# Side chains at the interface: a minibinder for UPF0102 protein A2039_00135

The starting design is a 64-residue minibinder that lays its first and third helices against UPF0102 protein A2039_00135, from the Cyanobacteriota/Melainabacteria group. Nothing here was measured: both the structures and the effects on binding are computed predictions.

Target sequence: MKQQNFLKGKAGENLAINFLEKQGFKIIEKNWRFSRMGELDIIAKDKNTLVFIEVKARSSNFFGNPLESVDEKKFNKIQKLAEIYLTKNPNIDFKDIRFDLIGILLKEKPEITYFKGVY

Starting binder: MTEKERETFPEVVKLAKELARMLAKGEITPDEALQIILNTFPEAYNREDAESLLEGILELARRQ

Co-folded model of the target and the binder:
Amino acid sequence: MKQQNFLKGKAGENLAINFLEKQGFKIIEKNWRFSRMGELDIIAKDKNTLVFIEVKARSSNFFGNPLESVDEKKFNKIQKLAEIYLTKNPNIDFKDIRFDLIGILLKEKPEITYFKGVY
Amino acid sequence: MTEKERETFPEVVKLAKELARMLAKGEITPDEALQIILNTFPEAYNREDAESLLEGILELARRQ
Repeated sequence: MKQQNFLKGKAGENLAINFLEKQGFKIIEKNWRFSRMGELDIIAKDKNTLVFIEVKARSSNFFGNPLESVDEKKFNKIQKLAEIYLTKNPNIDFKDIRFDLIGILLKEKPEITYFKGVY
Repeated sequence: MTEKERETFPEVVKLAKELARMLAKGEITPDEALQIILNTFPEAYNREDAESLLEGILELARRQ
């Protein structure tokens, strides 16, 4: 993975956080890592729903629909990271859990596409 | 999330919290906790993933 892709990921995550805050979400965690297993990009609350949000940033439309890049193995890891997160944070209050995807096209005016409950 | 994964997710977290409580009280060993995870969710958790969950469980147990 190139250094440029890392920087695009960080820019996309910042845009996603701002977008979510404007929607009324409360941000709980950013880039939560566990061991060598991986990380959760954004953990937030949408009212009583605890939401785990993945951010996919790209620099052109050549890559098509962000949903096409979601693979089952990546989701299985996100689910297991979320299970570990909740195990380590037993007092978080919520009624539902949801897994969302934010796609961001990085251009002069970034375009944000939000996919609720894609997993 | 497959139907099976959706049904398993809350049960994994519930079991993990109970294992942490038992470990903190000395009622089970880490090896026993690992085997309980593997036996309870054999399709969802391979050994590597179960060891990762156990690491989180042990961290929770130390805080209690």

On binder helix 1, Phe9, Val12, Val13 and Ala16 meet a target helix between Gln79 and Thr87, with Phe9 also reaching the target's Ile97 and Phe99. A binder loop carrying Ala44 and Tyr45 meets target Lys80 and Glu83, while helix 3 touches target Phe34, Lys80, Ile84, Lys88 and Pro90.

All mutations are in the binder. Each candidate is compared with the parent sequence, meaning the best design up to that point.

## 1. p.Arg63Glu

There is reason to expect that p.Arg63Glu makes binding neither stronger nor weaker. Arg63, on helix 3, hydrogen-bonds to the backbone of target Lys88, whereas glutamate finds no lasting partner. That bond appears dispensable, and the parent sequence stays.

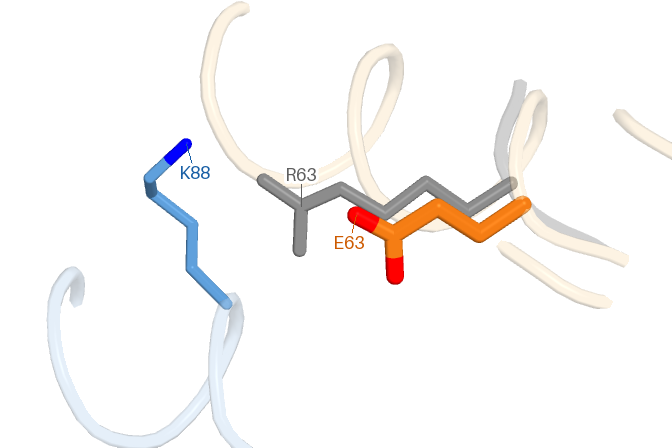
p.Arg63Glu beside target Lys88, with the old side chain gray, the new one orange and target residues blue. Here and below, any dashes link polar atoms that lie close in one sampled model; the discussion ignores those that don't recur across predictions.

## 2. p.Leu53Tyr

If p.Leu53Tyr is tested, it should come out behind the parent sequence, according to the prediction. Leu53 on helix 3 rests against target Ile84. With tyrosine the binder cannot be placed reliably, perhaps because the larger ring does not fit. Leucine stays.

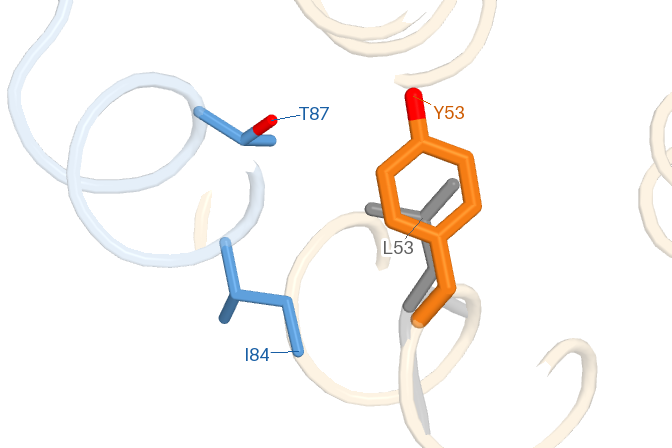
p.Leu53Tyr laid onto the parent's pose, near target Ile84 and Thr87.

## 3. p.Ser52Tyr

For binding, p.Ser52Tyr is predicted to be highly beneficial. Ser52 on helix 3 only grazes target Phe34, Met37 and Ile84. Tyrosine lies against target Phe34, Ser35, Arg36 and Met37, and binder Glu59 gains packing against target Lys88. The ring probably covers surface that serine is too short to reach. This candidate becomes the parent sequence.

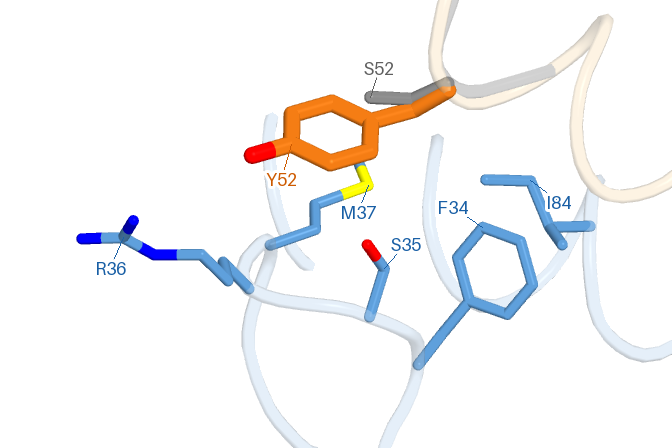
p.Ser52Tyr with target Phe34, Ser35, Arg36, Met37 and Ile84.

## 4. p.Val13Phe

If p.Val13Phe is made, the binder is expected to bind far worse. Val13 on helix 1 nestles against target Glu83 and Leu86. Phenylalanine yields no dependable arrangement, which suggests too little room between the helices. Valine is retained.

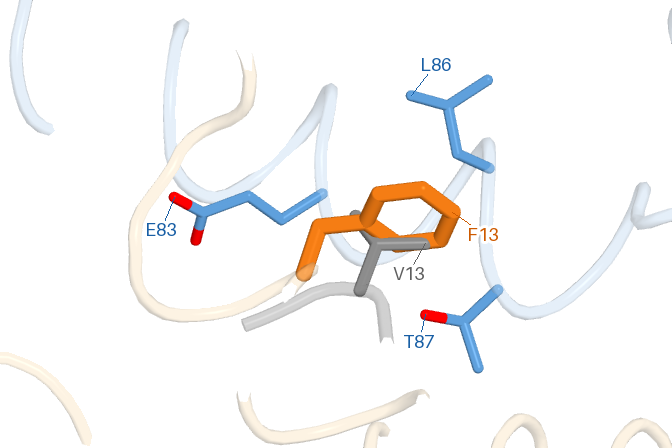
p.Val13Phe with target Glu83, Leu86 and Thr87.

## 5. p.Lys17Asp

With p.Lys17Asp, the design ranks far below the parent sequence in predicted binding. Lys17 on helix 1 leans on target Pro90, but the aspartate complex is uncertain. Aspartate is short, reverses the charge and suits helices poorly, any of which could matter. It is dropped.

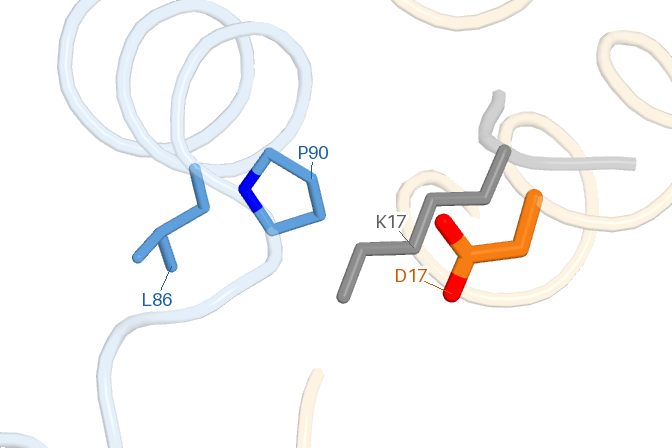
p.Lys17Asp near target Leu86 and Pro90.

## 6. p.Leu53His

There is reason to expect that p.Leu53His makes binding much weaker. In the current parent, Leu53 only brushes target Ile84 and Thr87, yet histidine leaves the binder's placement unresolved. Such light contacts do not explain so large a loss. Leucine stays.

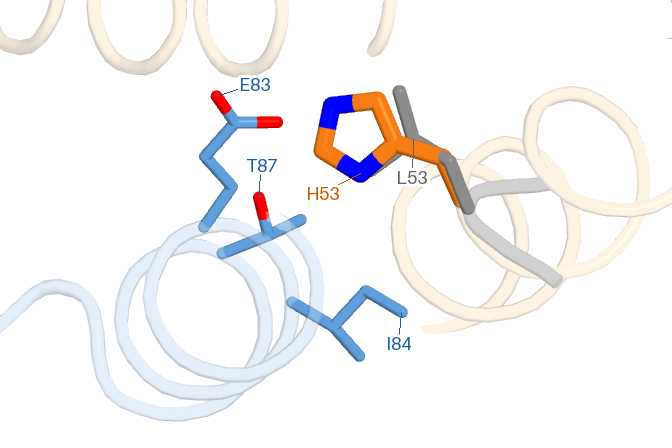
p.Leu53His with target Glu83, Ile84 and Thr87.

## 7. p.Ala44Leu/p.Glu59Ile

If p.Ala44Leu/p.Glu59Ile is tested, it is expected to finish far behind the parent sequence. The backbone of loop residue Ala44 hydrogen-bonds to target Lys80, and Glu59 on helix 3 forms a salt bridge with target Lys88. The double mutant has no trustworthy docking. Crowding at the loop or loss of the charge pair could be responsible, and neither mutation is kept.

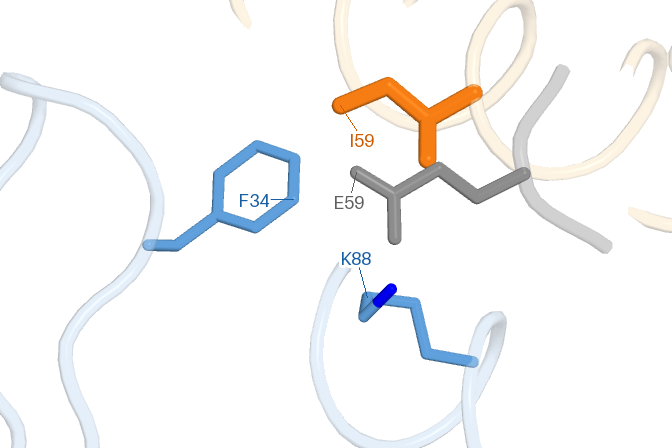
The p.Glu59Ile mutation near target Phe34 and Lys88.

## 8. p.Leu53Tyr

For binding, p.Leu53Tyr, now alongside binder Tyr52, is predicted to be very harmful. Leucine's faint contact with target Ile84 and Thr87 gives way to an uncertain complex. Since tyrosine and histidine both fare poorly, this position may need an aliphatic side chain, possibly for the binder's own fold. The parent is unchanged.

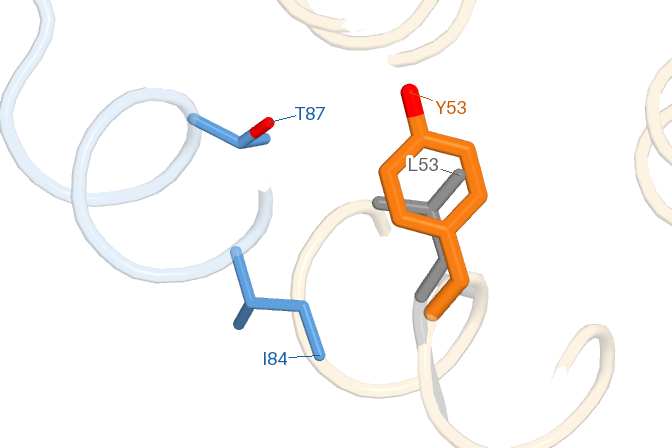
p.Leu53Tyr superimposed on the parent's pose, with target Ile84 and Thr87.

## 9. p.Lys17Gln

If p.Lys17Gln is made, the binder is predicted to bind better. Glutamine keeps lysine's contact with target Pro90, adds one with target Thr87 and hydrogen-bonds to the backbone of target Leu86. Elsewhere, binder Glu5 no longer sits near the like-charged target Glu72. Glutamine offers more reach than aspartate and can donate a hydrogen bond, which may explain their different results. It is carried forward.

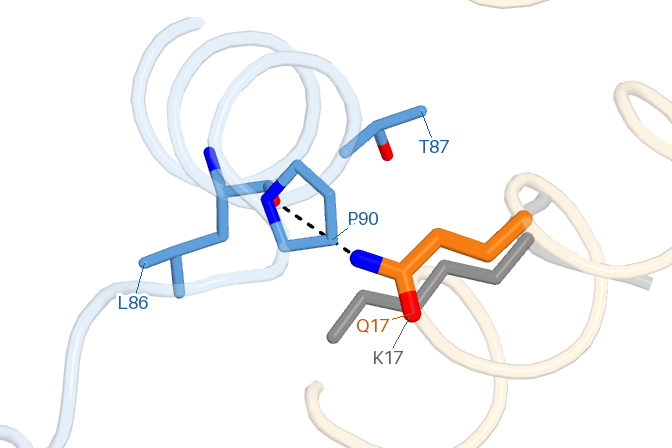
p.Lys17Gln with target Leu86, Thr87 and Pro90.

## 10. p.Val13Arg

With p.Val13Arg, predicted binding falls far below that of the parent sequence. Arginine still touches target Leu86 but leaves target Glu83, reaching the target's Phe94 and hydrogen-bonding to its Pro90 backbone. Meanwhile, binder Gln17 loses its hold on target Leu86 and Thr87. As with phenylalanine, bulk here seems to spoil the surrounding fit, so valine stays.

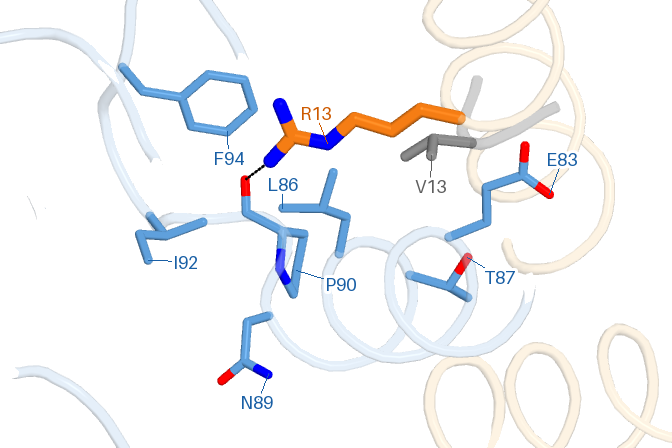
p.Val13Arg among target residues including Glu83, Leu86, Pro90 and Phe94.

## 11. p.Glu59Arg

There is reason to expect that p.Glu59Arg makes binding much weaker. Glu59 lies against target Lys88 and pairs with its charge, while the arginine variant has no well-defined placement. Repulsion between positive side chains is a plausible cause. Glutamate is kept.

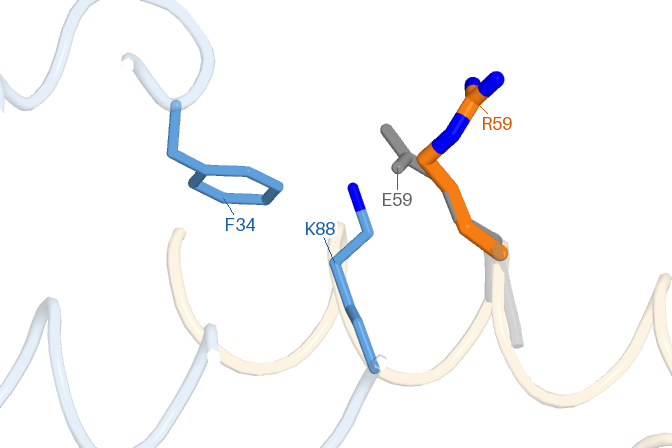
p.Glu59Arg laid onto the parent's pose, beside target Phe34 and Lys88.

## 12. p.Met1Leu

If p.Met1Leu is tested, it is expected to come out level with the parent sequence. The terminal methionine touches target Phe99 and Tyr119. Leucine touches target Phe75 and Phe99 and makes a backbone-to-backbone hydrogen bond with target Tyr119. Either hydrophobic residue seems adequate, and methionine remains.

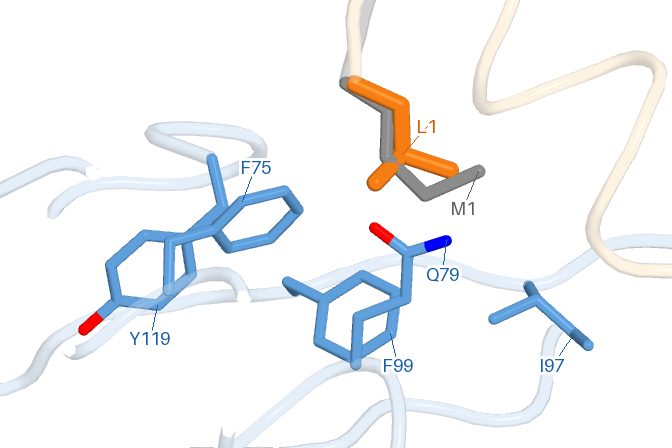
p.Met1Leu with target Phe75, Gln79, Ile97, Phe99 and Tyr119.

## 13. p.Asp49Leu

For binding, p.Asp49Leu is computed to be inconsequential. Asp49 on helix 3 both rests against target Lys80 and forms a salt bridge with it, and leucine preserves only the packing. Either the bridge contributes little or nonpolar contact compensates. The parent stands.

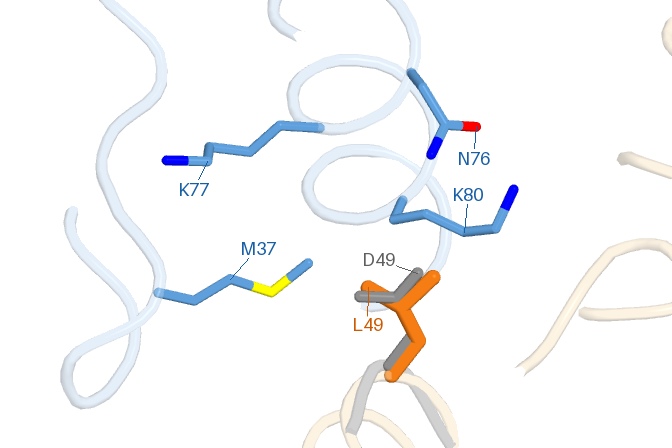
p.Asp49Leu near target Met37, Asn76, Lys77 and Lys80.

## 14. p.Tyr45Lys

If p.Tyr45Lys is made, the binder is predicted to bind far worse. Loop residue Tyr45 lies along target Lys80 and hydrogen-bonds to target Glu83. With lysine, no convincing complex emerges, perhaps because a broad ring gives way to a flexible chain charged like target Lys80. Tyrosine stays.

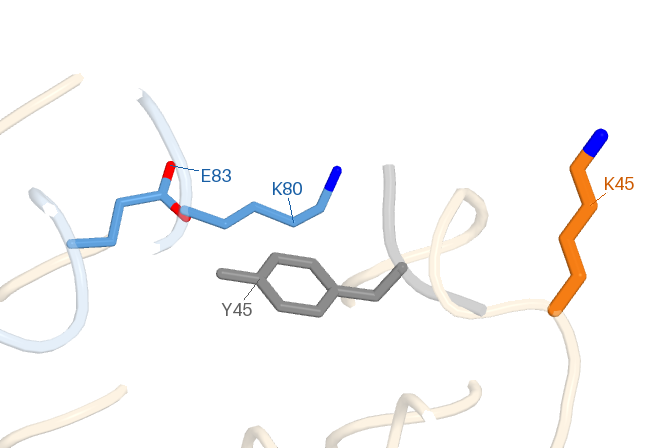
p.Tyr45Lys overlaid on the parent's pose, with target Lys80 and Glu83.

## 15. p.Pro10Phe/p.Asp49Glu

With p.Pro10Phe/p.Asp49Glu, the design ranks above the parent sequence in predicted binding. Pro10 on helix 1 has no persistent target contact, whereas phenylalanine meets the hydrophobic target residues Phe94 and Ile97. Glu49 still touches target Lys80 but exchanges the salt bridge for a hydrogen bond to target Asn76. Binder Arg6 also gains a salt bridge with target Asp96. Neither mutation is tried alone, so the credit cannot be divided. Both are carried forward.

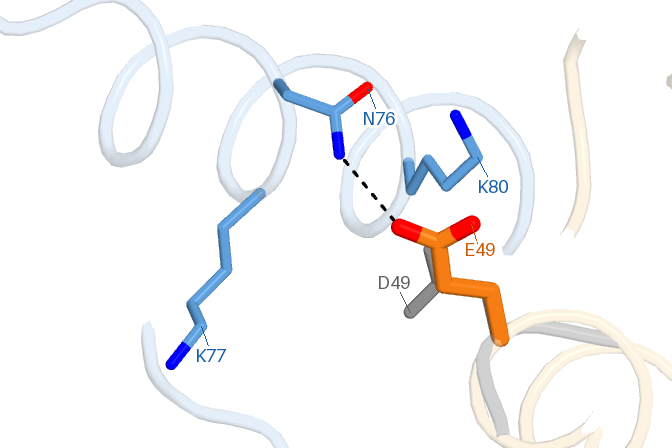
The p.Asp49Glu mutation with target Asn76, Lys77 and Lys80.

## 16. p.Glu55Gln

There is reason to expect that p.Glu55Gln leaves binding about the same. From helix 3, both side chains touch target Phe34 and hydrogen-bond to target Ser35, so the charge appears unnecessary. Glutamate remains.

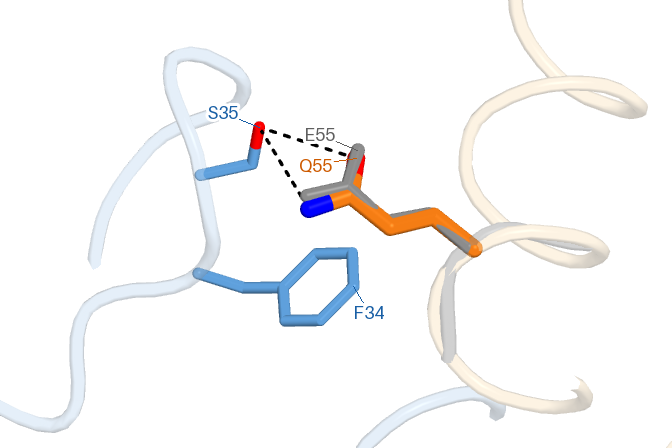
p.Glu55Gln beside target Phe34 and Ser35.

## 17. p.Tyr45Lys

If p.Tyr45Lys is tested on the updated parent sequence, it is expected to come out far behind. This time lysine forms a salt bridge with target Glu83, but tyrosine's packing against target Lys80 disappears. Binder Ala44 and Gln17 lose their hydrogen bonds to the target, and Met1 leaves target Gln79. New contacts from binder Tyr52 and Glu59 apparently cannot compensate, suggesting that Tyr45 helps seat the wider interface. The mutation is dropped.

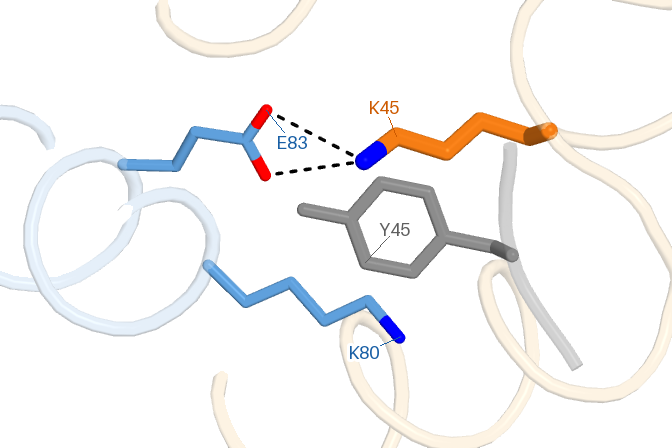
p.Tyr45Lys with target Lys80 and Glu83.

## 18. p.Leu60Phe

For binding, p.Leu60Phe is predicted to make little difference. Leu60 on helix 3 contacts target Thr87 and Pro90, while phenylalanine contacts target Lys88 and Pro90. This looks like an even trade, and leucine stays.

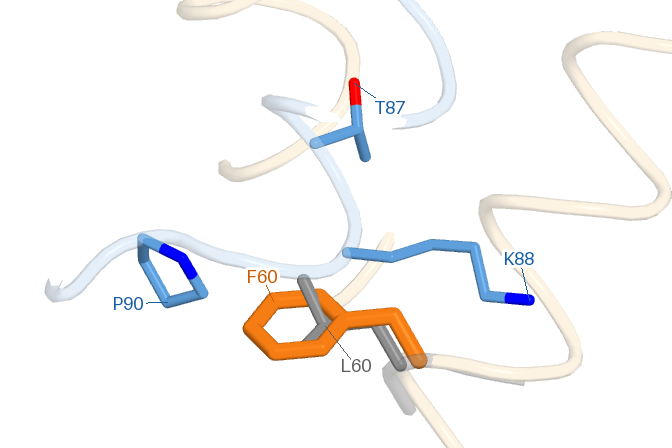
p.Leu60Phe with target Thr87, Lys88 and Pro90.

## The resulting design and what the target wants

The best design is candidate 15, which carries p.Pro10Phe/p.Lys17Gln/p.Asp49Glu/p.Ser52Tyr and is predicted to bind far better than the start.

Final binder: MTEKERETFFEVVKLAQELARMLAKGEITPDEALQIILNTFPEAYNREEAEYLLEGILELARRQ

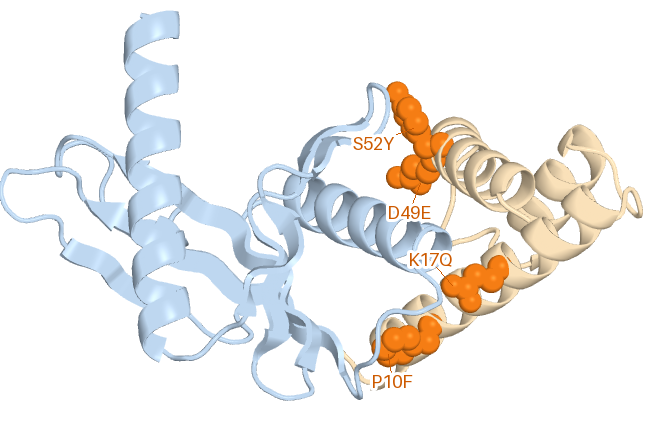
The whole final complex, with the target pale blue, the binder pale orange and side chains that differ from the start as orange spheres.

The predictions favor aromatic binder residues spread across the site: Tyr52 against target Phe34 through Met37, and Tyr45 against target Lys80 and Glu83. Phe10, facing target Phe94 and Ile97, is favored in combination with Glu49. Binder Phe9 makes broad contact but is never varied.

Among the other binder positions, the predictions favor compact valine at 13, hydrogen-bonding glutamine at 17, aliphatic leucine at 53 and glutamate at 59, opposite target Lys88. Positions 1, 49, 55, 60 and 63 tolerate the substitutions tried. The changes to avoid, on this computed evidence, are bulk at 13, aspartate at 17, lysine at 45, polar rings at 53 and a positive charge at 59.